The target is a bacterial glutamine amidotransferase type-2 domain-containing protein, possibly just one domain of it, and the binder is an antibody Fv. All structures and effects described here are predictions from a structural model, and none has been measured.

Target sequence: MKEFCGIFGVCGDVEAARRAYLGLYALQHRGQESSGIAASDGSKITVHRGMGLVRSVFATEDPFDRLRGSIAIGHNR

Starting design: VH: QVQLVQSGAEVRKPGASVKVSCKASGDFGEDDEISWVRQAPGQGLEWMGSIIPVKDKPAYAQKFQGRVTITADESTSTAYMELSSLRSEDTAIYYCARSNILDNAFRSWGKGTLVTVSS VL: DIQMTQSPSTLSASIGDRVTITCRASEGILRYVAWYQQKPGKAPKLLIYKASNLQSGAPSRFSGSGSGTDFTLTISSLQPDDFATYYCQQAIVSPFTFGGGTKLEIK

Predicted complex (target, then binder):
Amino acid sequence: MKEFCGIFGVCGDVEAARRAYLGLYALQHRGQESSGIAASDGSKITVHRGMGLVRSVFATEDPFDRLRGSIAIGHNR
Amino acid sequence: QVQLVQSGAEVRKPGASVKVSCKASGDFGEDDEISWVRQAPGQGLEWMGSIIPVKDKPAYAQKFQGRVTITADESTSTAYMELSSLRSEDTAIYYCARSNILDNAFRSWGKGTLVTVSS
Amino acid sequence: DIQMTQSPSTLSASIGDRVTITCRASEGILRYVAWYQQKPGKAPKLLIYKASNLQSGAPSRFSGSGSGTDFTLTISSLQPDDFATYYCQQAIVSPFTFGGGTKLEIK
């Protein structure tokens, strides 16, 4: 079985986590097991991750409210 | 609710520039964003660009290819949109609208500024 | 850029009807969609934000639903004041693109 992992990075953008989410959405495929985003404002790193497709993992109320800053890295597994 | 007051109607010839102002009734917050949205006669809404005034951070739609400049002056609570190299298809009503960067919904709108480009 | 495909472009309906207007995003935008009402000569007015939250001051007959790529605006019982043009807007990232609009007309 082939593993597929996607990584998407954004810097210099006040919408960094949201753009990382869209990048993960574009990279995902049907067999994907998990995804996550880490975001930084230069002093704090915040993370949101979980099992399943990107849409499902980020389907919480206001998923980007705590993912602030101009740097974000997204990962699919 | 923040009130947005726009400058008056403008008439310009092709090739000229126009600068429209949008004054907010209160100070800009850290998460406030002022967008410019235009509507040509009989047409839909078209987002042109925005600024987060406290951060002095503009963003632009690609269509306007360096023709649009969006600025803000926090001391006067005013945002500006300047559109250069005007063409007849730039004839439209230009709205300013205010949102919060958390949900990006345009809760407050100016009344619009008609810009007419004719020879 | 994220495209918002809105349908129908024109809708004829009678007072009292239940009306639905749909909008489809070209990418998954979660619940980041807003709906606006616009009357001739006036600026748009926010009705719904984050797919289903009714804006303060908007009539309770308006509701929104959807997540991901498919969204609807519903008017439960059409009133005379509701004849207008409606727009959806994706609200996840700039550029904050609008749907093409739905003109709601009296039948």
């Amino acid at each position: 079985m082939k593993e597929f992992c996607g990584i998407f990075g954004v810097c210099g953008d006040v919408e960094a986590a949201r753009r990382a989410y869209l990048g993960l959405y574009a990279l995902q495929h049907r067999g994907q097991e998990s995804s996550g985003i880490a975001a930084s404002d230069g002093s704090k790193i915040t993370v949101h991750r979980g099992m399943g497709l990107v849409r499902s993992v980020f389907a919480t109320e206001d998923p980007f409210d705590r993912l602030r800053g101009s740097i974000a890295i997204g990962h699919n597994r | 609710q923040v009130q947005l007051v726009q400058s008056g109607a403008e008439v310009r010839k092709p090739g000229a520039s126009v600068k429209v102002s949008c004054k907010a009734s209160g100070d800009f917050g850290e998460d406030d964003e002022i967008s410019w949205v235009r509507q040509a006669p009989g047409q839909g809404l078209e987002w042109m660009g925005s600024i987060i005034p406290v951060k002095d951070k503009p963003a632009y739609a690609q269509k306007f290819q360096g023709r649009v400049t969006i600025t803000a002056d926090e001391s006067t609570s005013t945002a500006y949109m300047e559109l250069s190299s005007l063409r007849s298809e730039d004839t439209a009503i230009y709205y300013c609208a205010r949102s919060n960067i958390l949900d990006n919904a345009f809760r407050s709108w100016g009344k619009g500024t008609l810009v007419t480009v004719s020879s | 850029d994220i495209q918002m495909t809105q349908s129908p472009s024109t809708l004829s309906a009678s007072i009292g009807d239940r009306v639905t207007i749909t909008c489809r995003a070209s990418e998954g935008i979660l619940r980041y969609v807003a709906w606006y009402q616009q009357k001739p000569g006036k600026a748009p007015k926010l009705l719904i934000y984050k797919a289903s939250n009714l804006q303060s001051g908007a009539p309770s007959r308006f509701s929104g639903s959807g997540s991901g790529t498919d969204f609807t605006l519903t008017i439960s019982s059409l009133q005379p004041d509701d004849f207008a043009t409606y727009y959806c807007q994706q609200a996840i990232v700039s550029p904050f693109t609008f749907g093409g609009g739905t003109k709601l007309e009296i039948k």

Residues are numbered sequentially along each chain, rather than by an antibody scheme. In the starting design, light-chain Ile92 and Val93 of CDR-L3 lie against the target helix carrying Arg18 and Leu22, while light-chain Ser94 hydrogen-bonds to target Glu15 and Arg19. In CDR-L1, Leu30 rests on target Tyr21, Arg55, Phe58 and Phe64, and Tyr32 on target Arg18 and Phe64. Heavy-chain Leu102 of CDR-H3 offers its backbone to target Arg18. Salt bridges join heavy-chain Asp31 to target Arg68 and light-chain Lys50 to target Asp62.

Each trial mutates the incumbent, the best design so far, and is compared with it.

## Trial 1

Applied to this binder, heavy-chain I101V with light-chain V93A is predicted to be detrimental to binding. The variant has no reliable pose. Light-chain Val93 lay against target Glu15, Arg18, Arg19 and Leu22, whereas heavy-chain Ile101 only grazed the target. Shortening Val93 plausibly removes useful packing, though either mutation could be responsible. The starting design remains the incumbent.

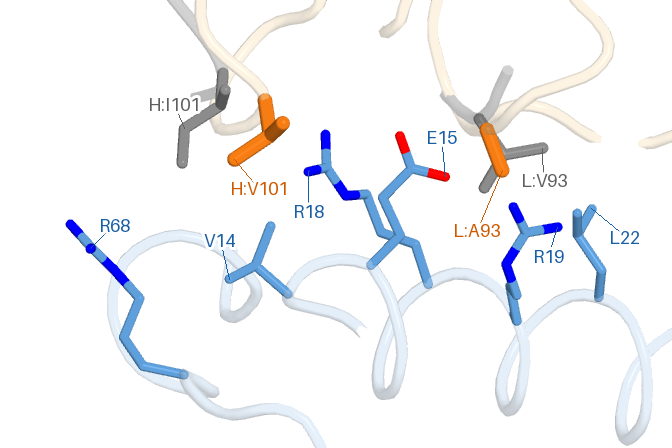
Light-chain V93A and heavy-chain I101V near target Glu15, Arg18, Arg19, Leu22 and Arg68, with old side chains gray, new ones orange and target residues blue. Here and below, any dashes link polar atoms that lie close in one sampled model; the discussion ignores those that don't recur across predictions.

## Trial 2

Heavy-chain N100H with light-chain G28D gives essentially no change in predicted affinity. Heavy-chain position 100 makes no stable contact as either residue. Light-chain Asp28 reaches where glycine could not, hydrogen-bonding to target Tyr21, touching Tyr25 and forming a salt bridge with Arg55. Losses elsewhere, including the contact of light-chain Leu30 with target Phe58, may offset this. Neither mutation is kept.

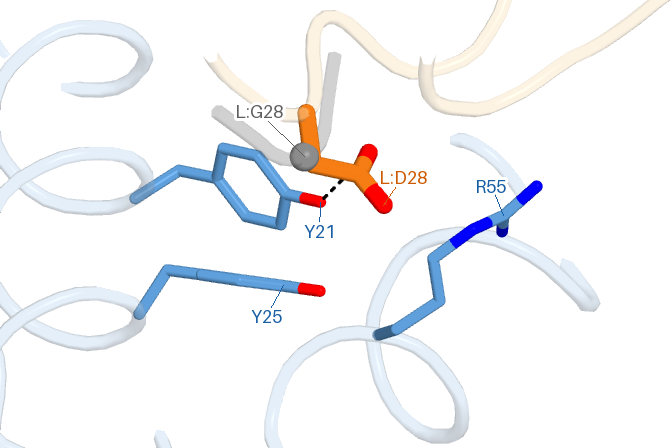
Light-chain G28D beside target Tyr21, Tyr25 and Arg55.

## Trial 3

In the variant with heavy-chain P58T/L102R and light-chain G28D/I92Q, the modelled hold on the target is stronger. Light-chain Asp28 again engages target Tyr21 and Arg55. Light-chain Gln92 trades isoleucine's broad nonpolar contact for a side-chain hydrogen bond to target Arg18. Heavy-chain Arg102 keeps the backbone bond to Arg18 and lies against target Asp65, a suitable partner, although target Arg68 is also close. Heavy-chain Thr58 makes no stable contact. The credit cannot be divided, and all four mutations enter the new incumbent.

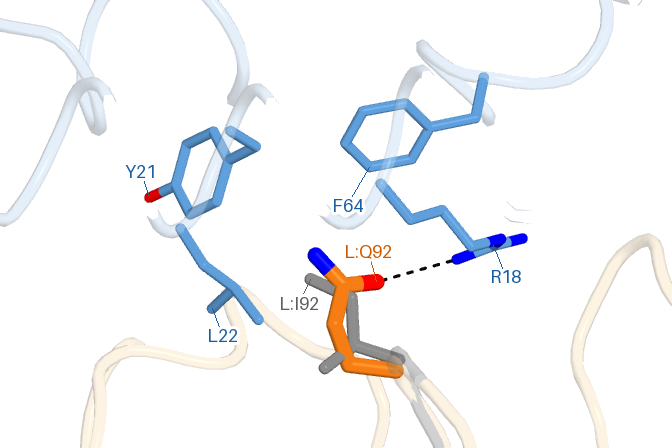
Light-chain I92Q with target Arg18, Tyr21, Leu22 and Phe64.

## Trial 4

Heavy-chain K57L with light-chain D28Y is predicted to be detrimental to binding. Heavy-chain Leu57, in CDR-H2, touches target Val14 as lysine did. Light-chain Tyr28 still meets target Tyr25 but gives up the hydrogen bond to Tyr21 and the salt bridge with Arg55. An aromatic ring seems a poor substitute for a carboxylate here, and the incumbent stands.

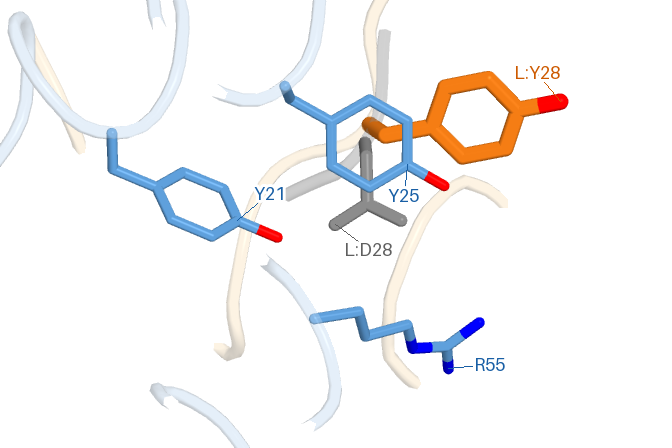
Light-chain D28Y beside target Tyr21, Tyr25 and Arg55.

## Trial 5

Heavy-chain R102N with light-chain L30N shows a loss in computed affinity. Heavy-chain Asn102 keeps its predecessor's contacts and replaces the like-charge approach to target Arg68 with a hydrogen bond, which looks harmless. Light-chain Asn30 bonds to the backbone of target Phe58 but no longer packs against Arg55, Phe58 or Phe64. A polar amide in this largely aromatic patch is the likelier cause, and the variant is discarded.

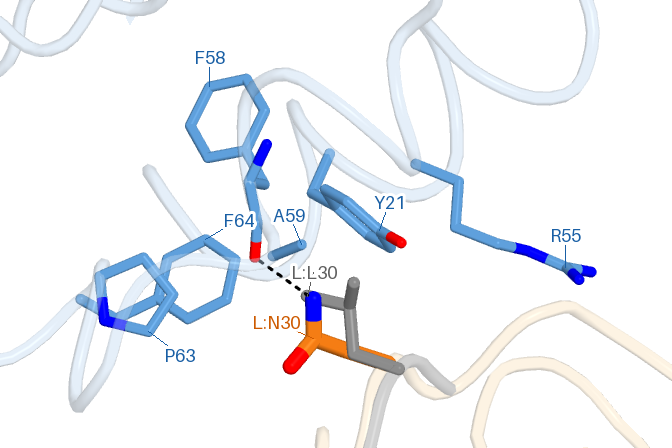
Light-chain L30N among target Tyr21, Arg55, Phe58, Ala59, Pro63 and Phe64.

## Trial 6

With heavy-chain R102D and light-chain S94N, the predicted hold is far weaker. No dependable pose emerges, so explanations rest on the incumbent's geometry. Heavy-chain Asp102 would put negative charge beside target Asp65. Light-chain Asn94 may be too large to reproduce serine's hydrogen bonds to target Glu15 and Arg19. Both are rejected.

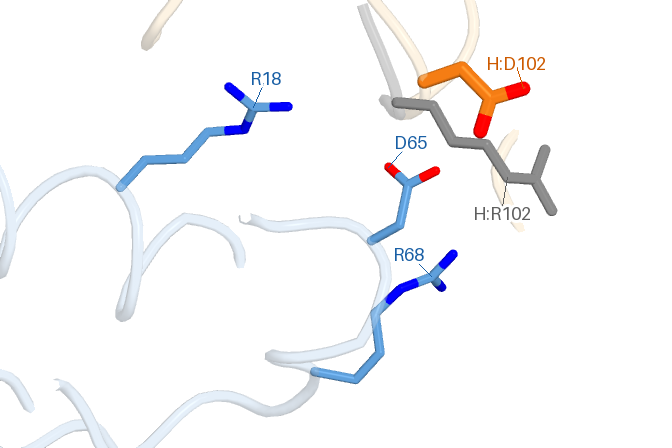
Heavy-chain R102D laid onto the incumbent's pose, with target Arg18, Asp65 and Arg68.

## Trial 7

Heavy-chain I101F with light-chain D28K/L30V/Y32S is predicted to be severely detrimental to binding. The model cannot place this variant with confidence. Light-chain Lys28 would face target Arg55 with a like charge, while the smaller Val30 and Ser32 would draw back from target Phe64. Heavy-chain Phe101 adds bulk where the backbone bonds to target Arg18. Any of these could contribute, and none is retained.

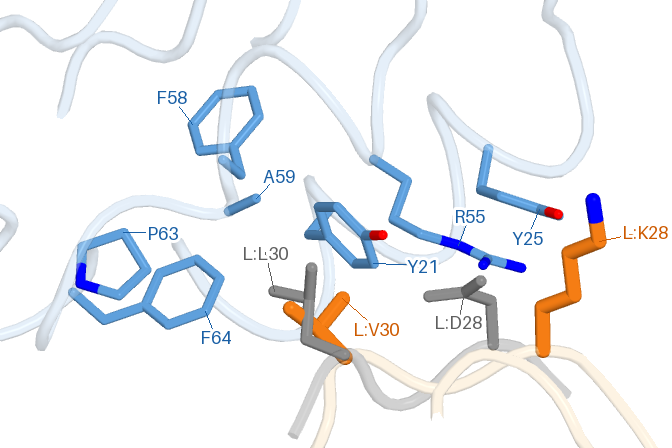
Light-chain D28K/L30V laid onto the incumbent's pose, with target Tyr21, Tyr25, Arg55, Phe58 and Phe64.

## Trial 8

Heavy-chain K57S with light-chain F96Y brings a gain in predicted affinity. Heavy-chain Ser57 maintains the contact with target Val14 using a much smaller side chain. Light-chain Phe96 hardly reached target Glu15, but tyrosine's added hydroxyl hydrogen-bonds to it. That bond is an attractive explanation, although the mutations are not tested separately. The variant becomes the incumbent.

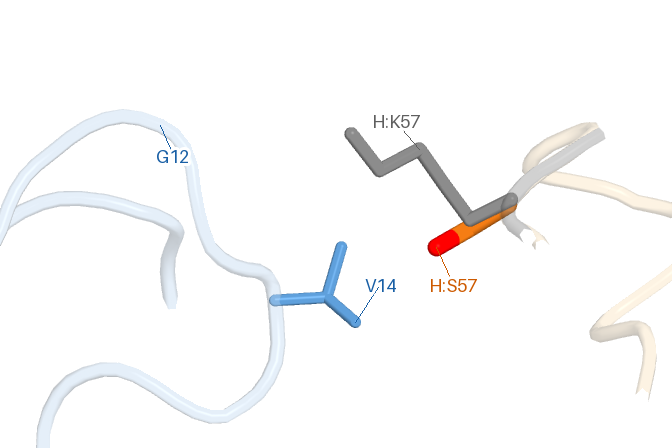
Heavy-chain K57S near target Gly12 and Val14.

## Trial 9

In the variant with heavy-chain I101A and light-chain Y32D, the modelled hold is much weaker. No credible pose remains. Light-chain Tyr32 rested on target Phe64, and aspartate would replace that ring with a charge near an acidic target loop. Heavy-chain Ile101 bonds to target Arg18 through its backbone, so any cost of alanine may lie in the shape of CDR-H3. The incumbent stays.

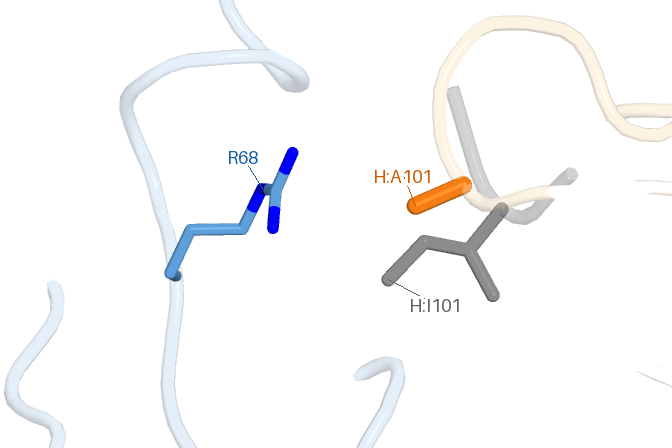
Heavy-chain I101A laid onto the incumbent's pose, with target Arg68.

## Trial 10

Heavy-chain R102Y with light-chain Y32T is predicted to be strongly detrimental to binding. Again the pose is unresolved. Heavy-chain Tyr102 would put a rigid ring where flexible arginine lay against target Asp65, and light-chain Thr32 offers little surface to target Phe64. The recurring losses when Tyr32 shrinks suggest that its ring matters. Neither mutation is adopted.

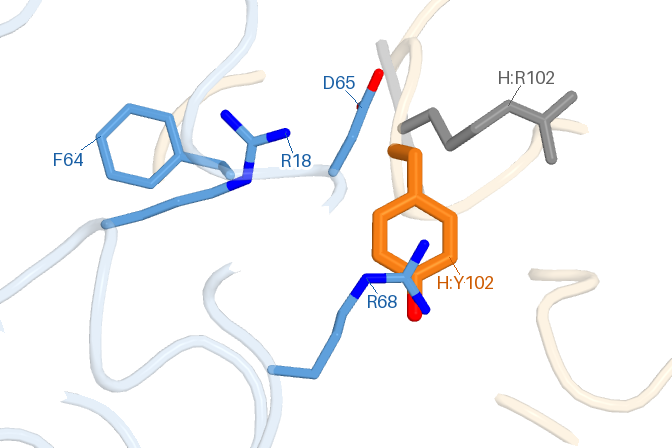
Heavy-chain R102Y laid onto the incumbent's pose, with target Arg18, Phe64, Asp65 and Arg68.

## Trial 11

Heavy-chain D31S/N104T shows a loss in computed affinity. Ser31, in CDR-H1, cannot form aspartate's salt bridge with target Arg68. Asn104 only brushed target Glu15 and Arg18, and threonine makes no stable contact. The missing charge pair is the simplest explanation, though heavy-chain Ile101 also loses its bond to Arg18. The incumbent is unchanged.

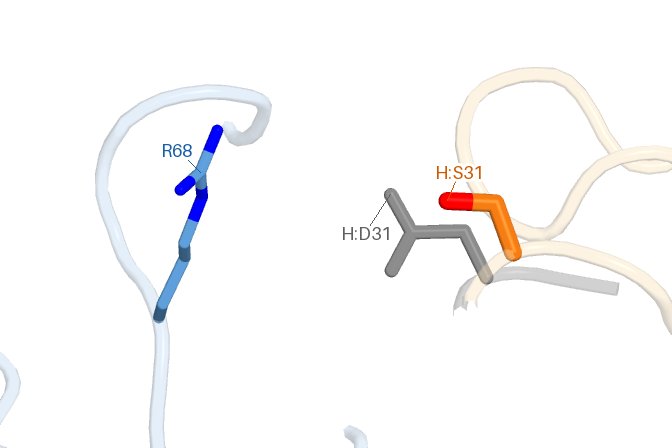
Heavy-chain D31S beside target Arg68.

## Trial 12

In the light-chain Y32N/S94G variant, the predicted hold is weaker. Asn32 scarcely reaches target Phe64. Gly94 keeps a backbone bond to target Arg19 but loses the bonds to Glu15 and, lacking a hydroxyl, the side-chain bond to Arg19. A new bond from heavy-chain Asn104 to target Glu15 apparently does not compensate, and the variant is set aside.

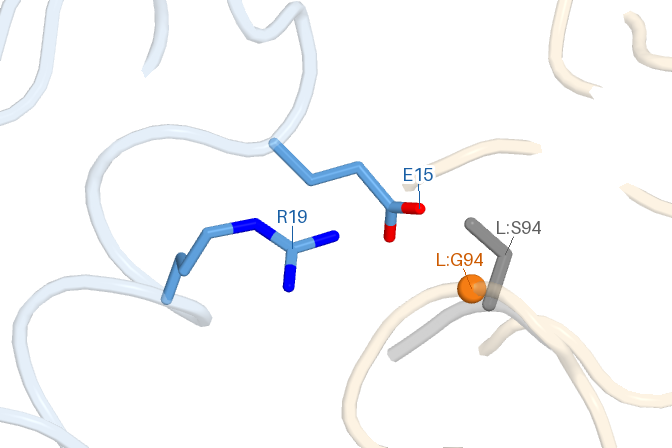
Light-chain S94G with target Glu15 and Arg19.

## Trial 13

Heavy-chain E33S/N100H is predicted to be beneficial for binding. Neither position contacts the target steadily before or after, so direct contacts do not explain the result. Elsewhere, light-chain Lys50 gains a salt bridge with target Glu61, and heavy-chain Arg102 reaches target Asp62. Removing Glu33 may ease repulsion from target Glu15, which it approached in the previous trial, but this is conjecture. Both mutations join the incumbent.

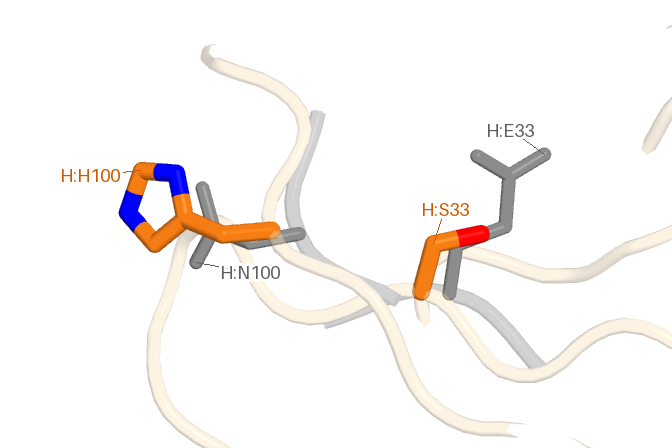
Heavy-chain E33S/N100H, with no target residue close enough to be drawn.

## Trial 14

Light-chain Q92E/V93Y gives a large loss in predicted affinity. The variant finds no convincing pose. Gln92 bonded to both the side chain and backbone of target Arg18. Glutamate might seem a good partner for arginine, but it lacks the amide that can donate a bond to a backbone carbonyl. Tyr93 may also be too bulky for valine's place against the helix. The incumbent stands.

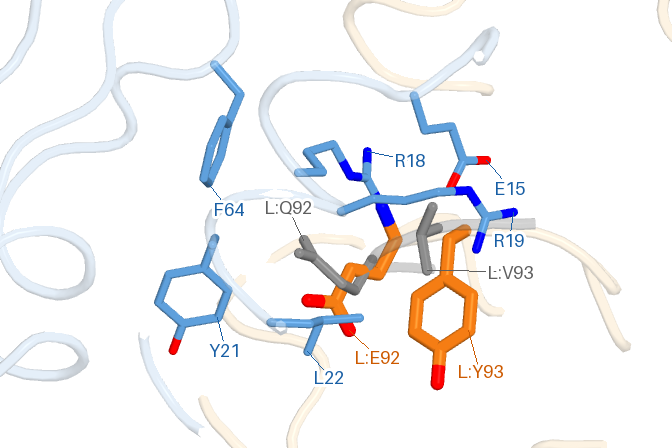
Light-chain Q92E/V93Y with target Glu15, Arg18, Arg19, Tyr21, Leu22 and Phe64.

## Trial 15

In the light-chain L30F/V93T variant, the modelled hold is far weaker. Thr93 preserves valine's packing and adds a hydrogen bond to target Arg19. Phe30 keeps target Tyr21 and Phe58 but exchanges Arg55 and Phe64 for Ala59 and Asp62, and light-chain Lys50 loses its bridge to target Glu61. The larger ring probably fits poorly, though a cost from polar threonine cannot be excluded. Neither is kept.

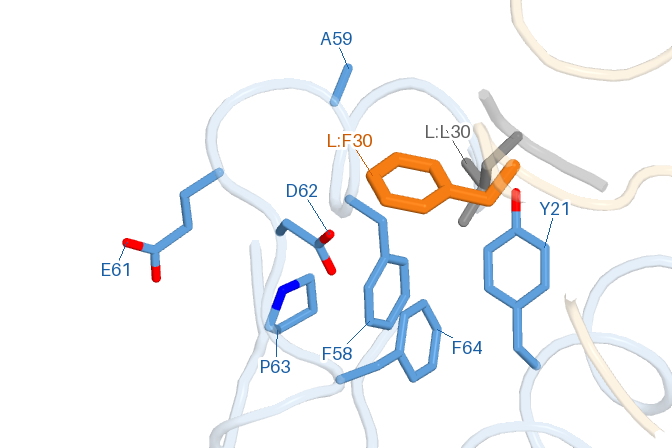
Light-chain L30F among target Tyr21, Phe58, Ala59, Asp62 and Phe64.

## Trial 16

Heavy-chain S57R with light-chain L30A is predicted to be severely detrimental to binding. Heavy-chain Arg57 still touches target Val14. Light-chain Ala30 reaches only target Tyr21, abandoning Arg55, Phe58 and Phe64, and heavy-chain Arg102 loses a salt bridge with target Asp65. Underfilling the aromatic patch is a likely cause, and the incumbent remains.

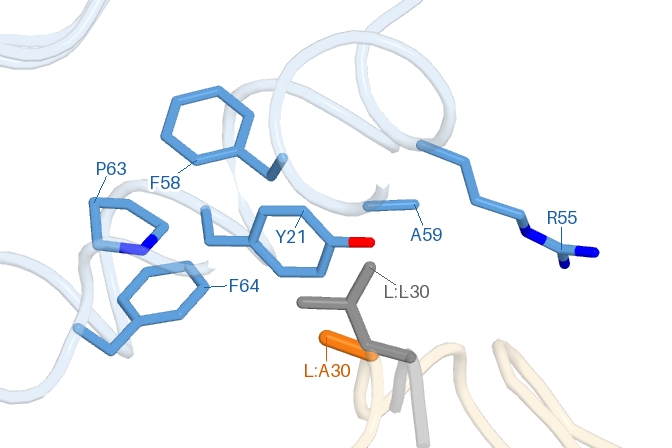
Light-chain L30A among target Tyr21, Arg55, Phe58 and Phe64.

## The resulting design

The best design is that of trial 13, carrying heavy-chain E33S/K57S/P58T/N100H/L102R and light-chain G28D/I92Q/F96Y. It is predicted to bind far better than the starting design, with moderate confidence in the modelled interface.

Final design: VH: QVQLVQSGAEVRKPGASVKVSCKASGDFGEDDSISWVRQAPGQGLEWMGSIIPVKDSTAYAQKFQGRVTITADESTSTAYMELSSLRSEDTAIYYCARSHIRDNAFRSWGKGTLVTVSS VL: DIQMTQSPSTLSASIGDRVTITCRASEDILRYVAWYQQKPGKAPKLLIYKASNLQSGAPSRFSGSGSGTDFTLTISSLQPDDFATYYCQQAQVSPYTFGGGTKLEIK

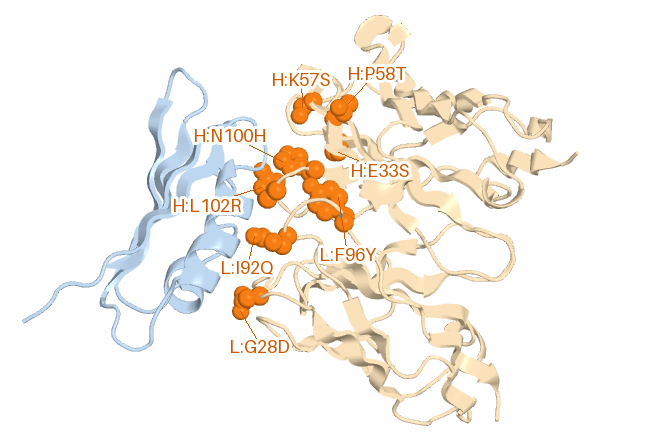
The whole final complex, with the target pale blue, the binder pale orange and side chains that differ from the start as orange spheres.

## What this target wants

Because mutations always came in groups, these preferences are inferences. At the target's aromatic patch of Tyr21, Phe58 and Phe64, the predictions favor leucine at light-chain position 30 and tyrosine at 32. Every variant replacing either fared worse.

Around target Glu15, Arg18 and Arg19, they favor well-placed hydrogen bonds from light-chain Gln92, Ser94 and Tyr96, with compact, nonpolar Val93 between them. The backbones of heavy-chain Ile101 and Arg102 also hold Arg18, and serine suffices at heavy-chain position 57 beside target Val14.

At the edges, they favor complementary charge: light-chain Asp28 for target Arg55, heavy-chain Asp31 for target Arg68, and light-chain Lys50 and heavy-chain Arg102 for the acidic loop of target Glu61, Asp62 and Asp65. The changes to avoid, on these predictions, are removing or reversing those charges, resizing heavy-chain Ile101 or light-chain Val93, and putting smaller, bulkier or polar side chains in place of light-chain Leu30.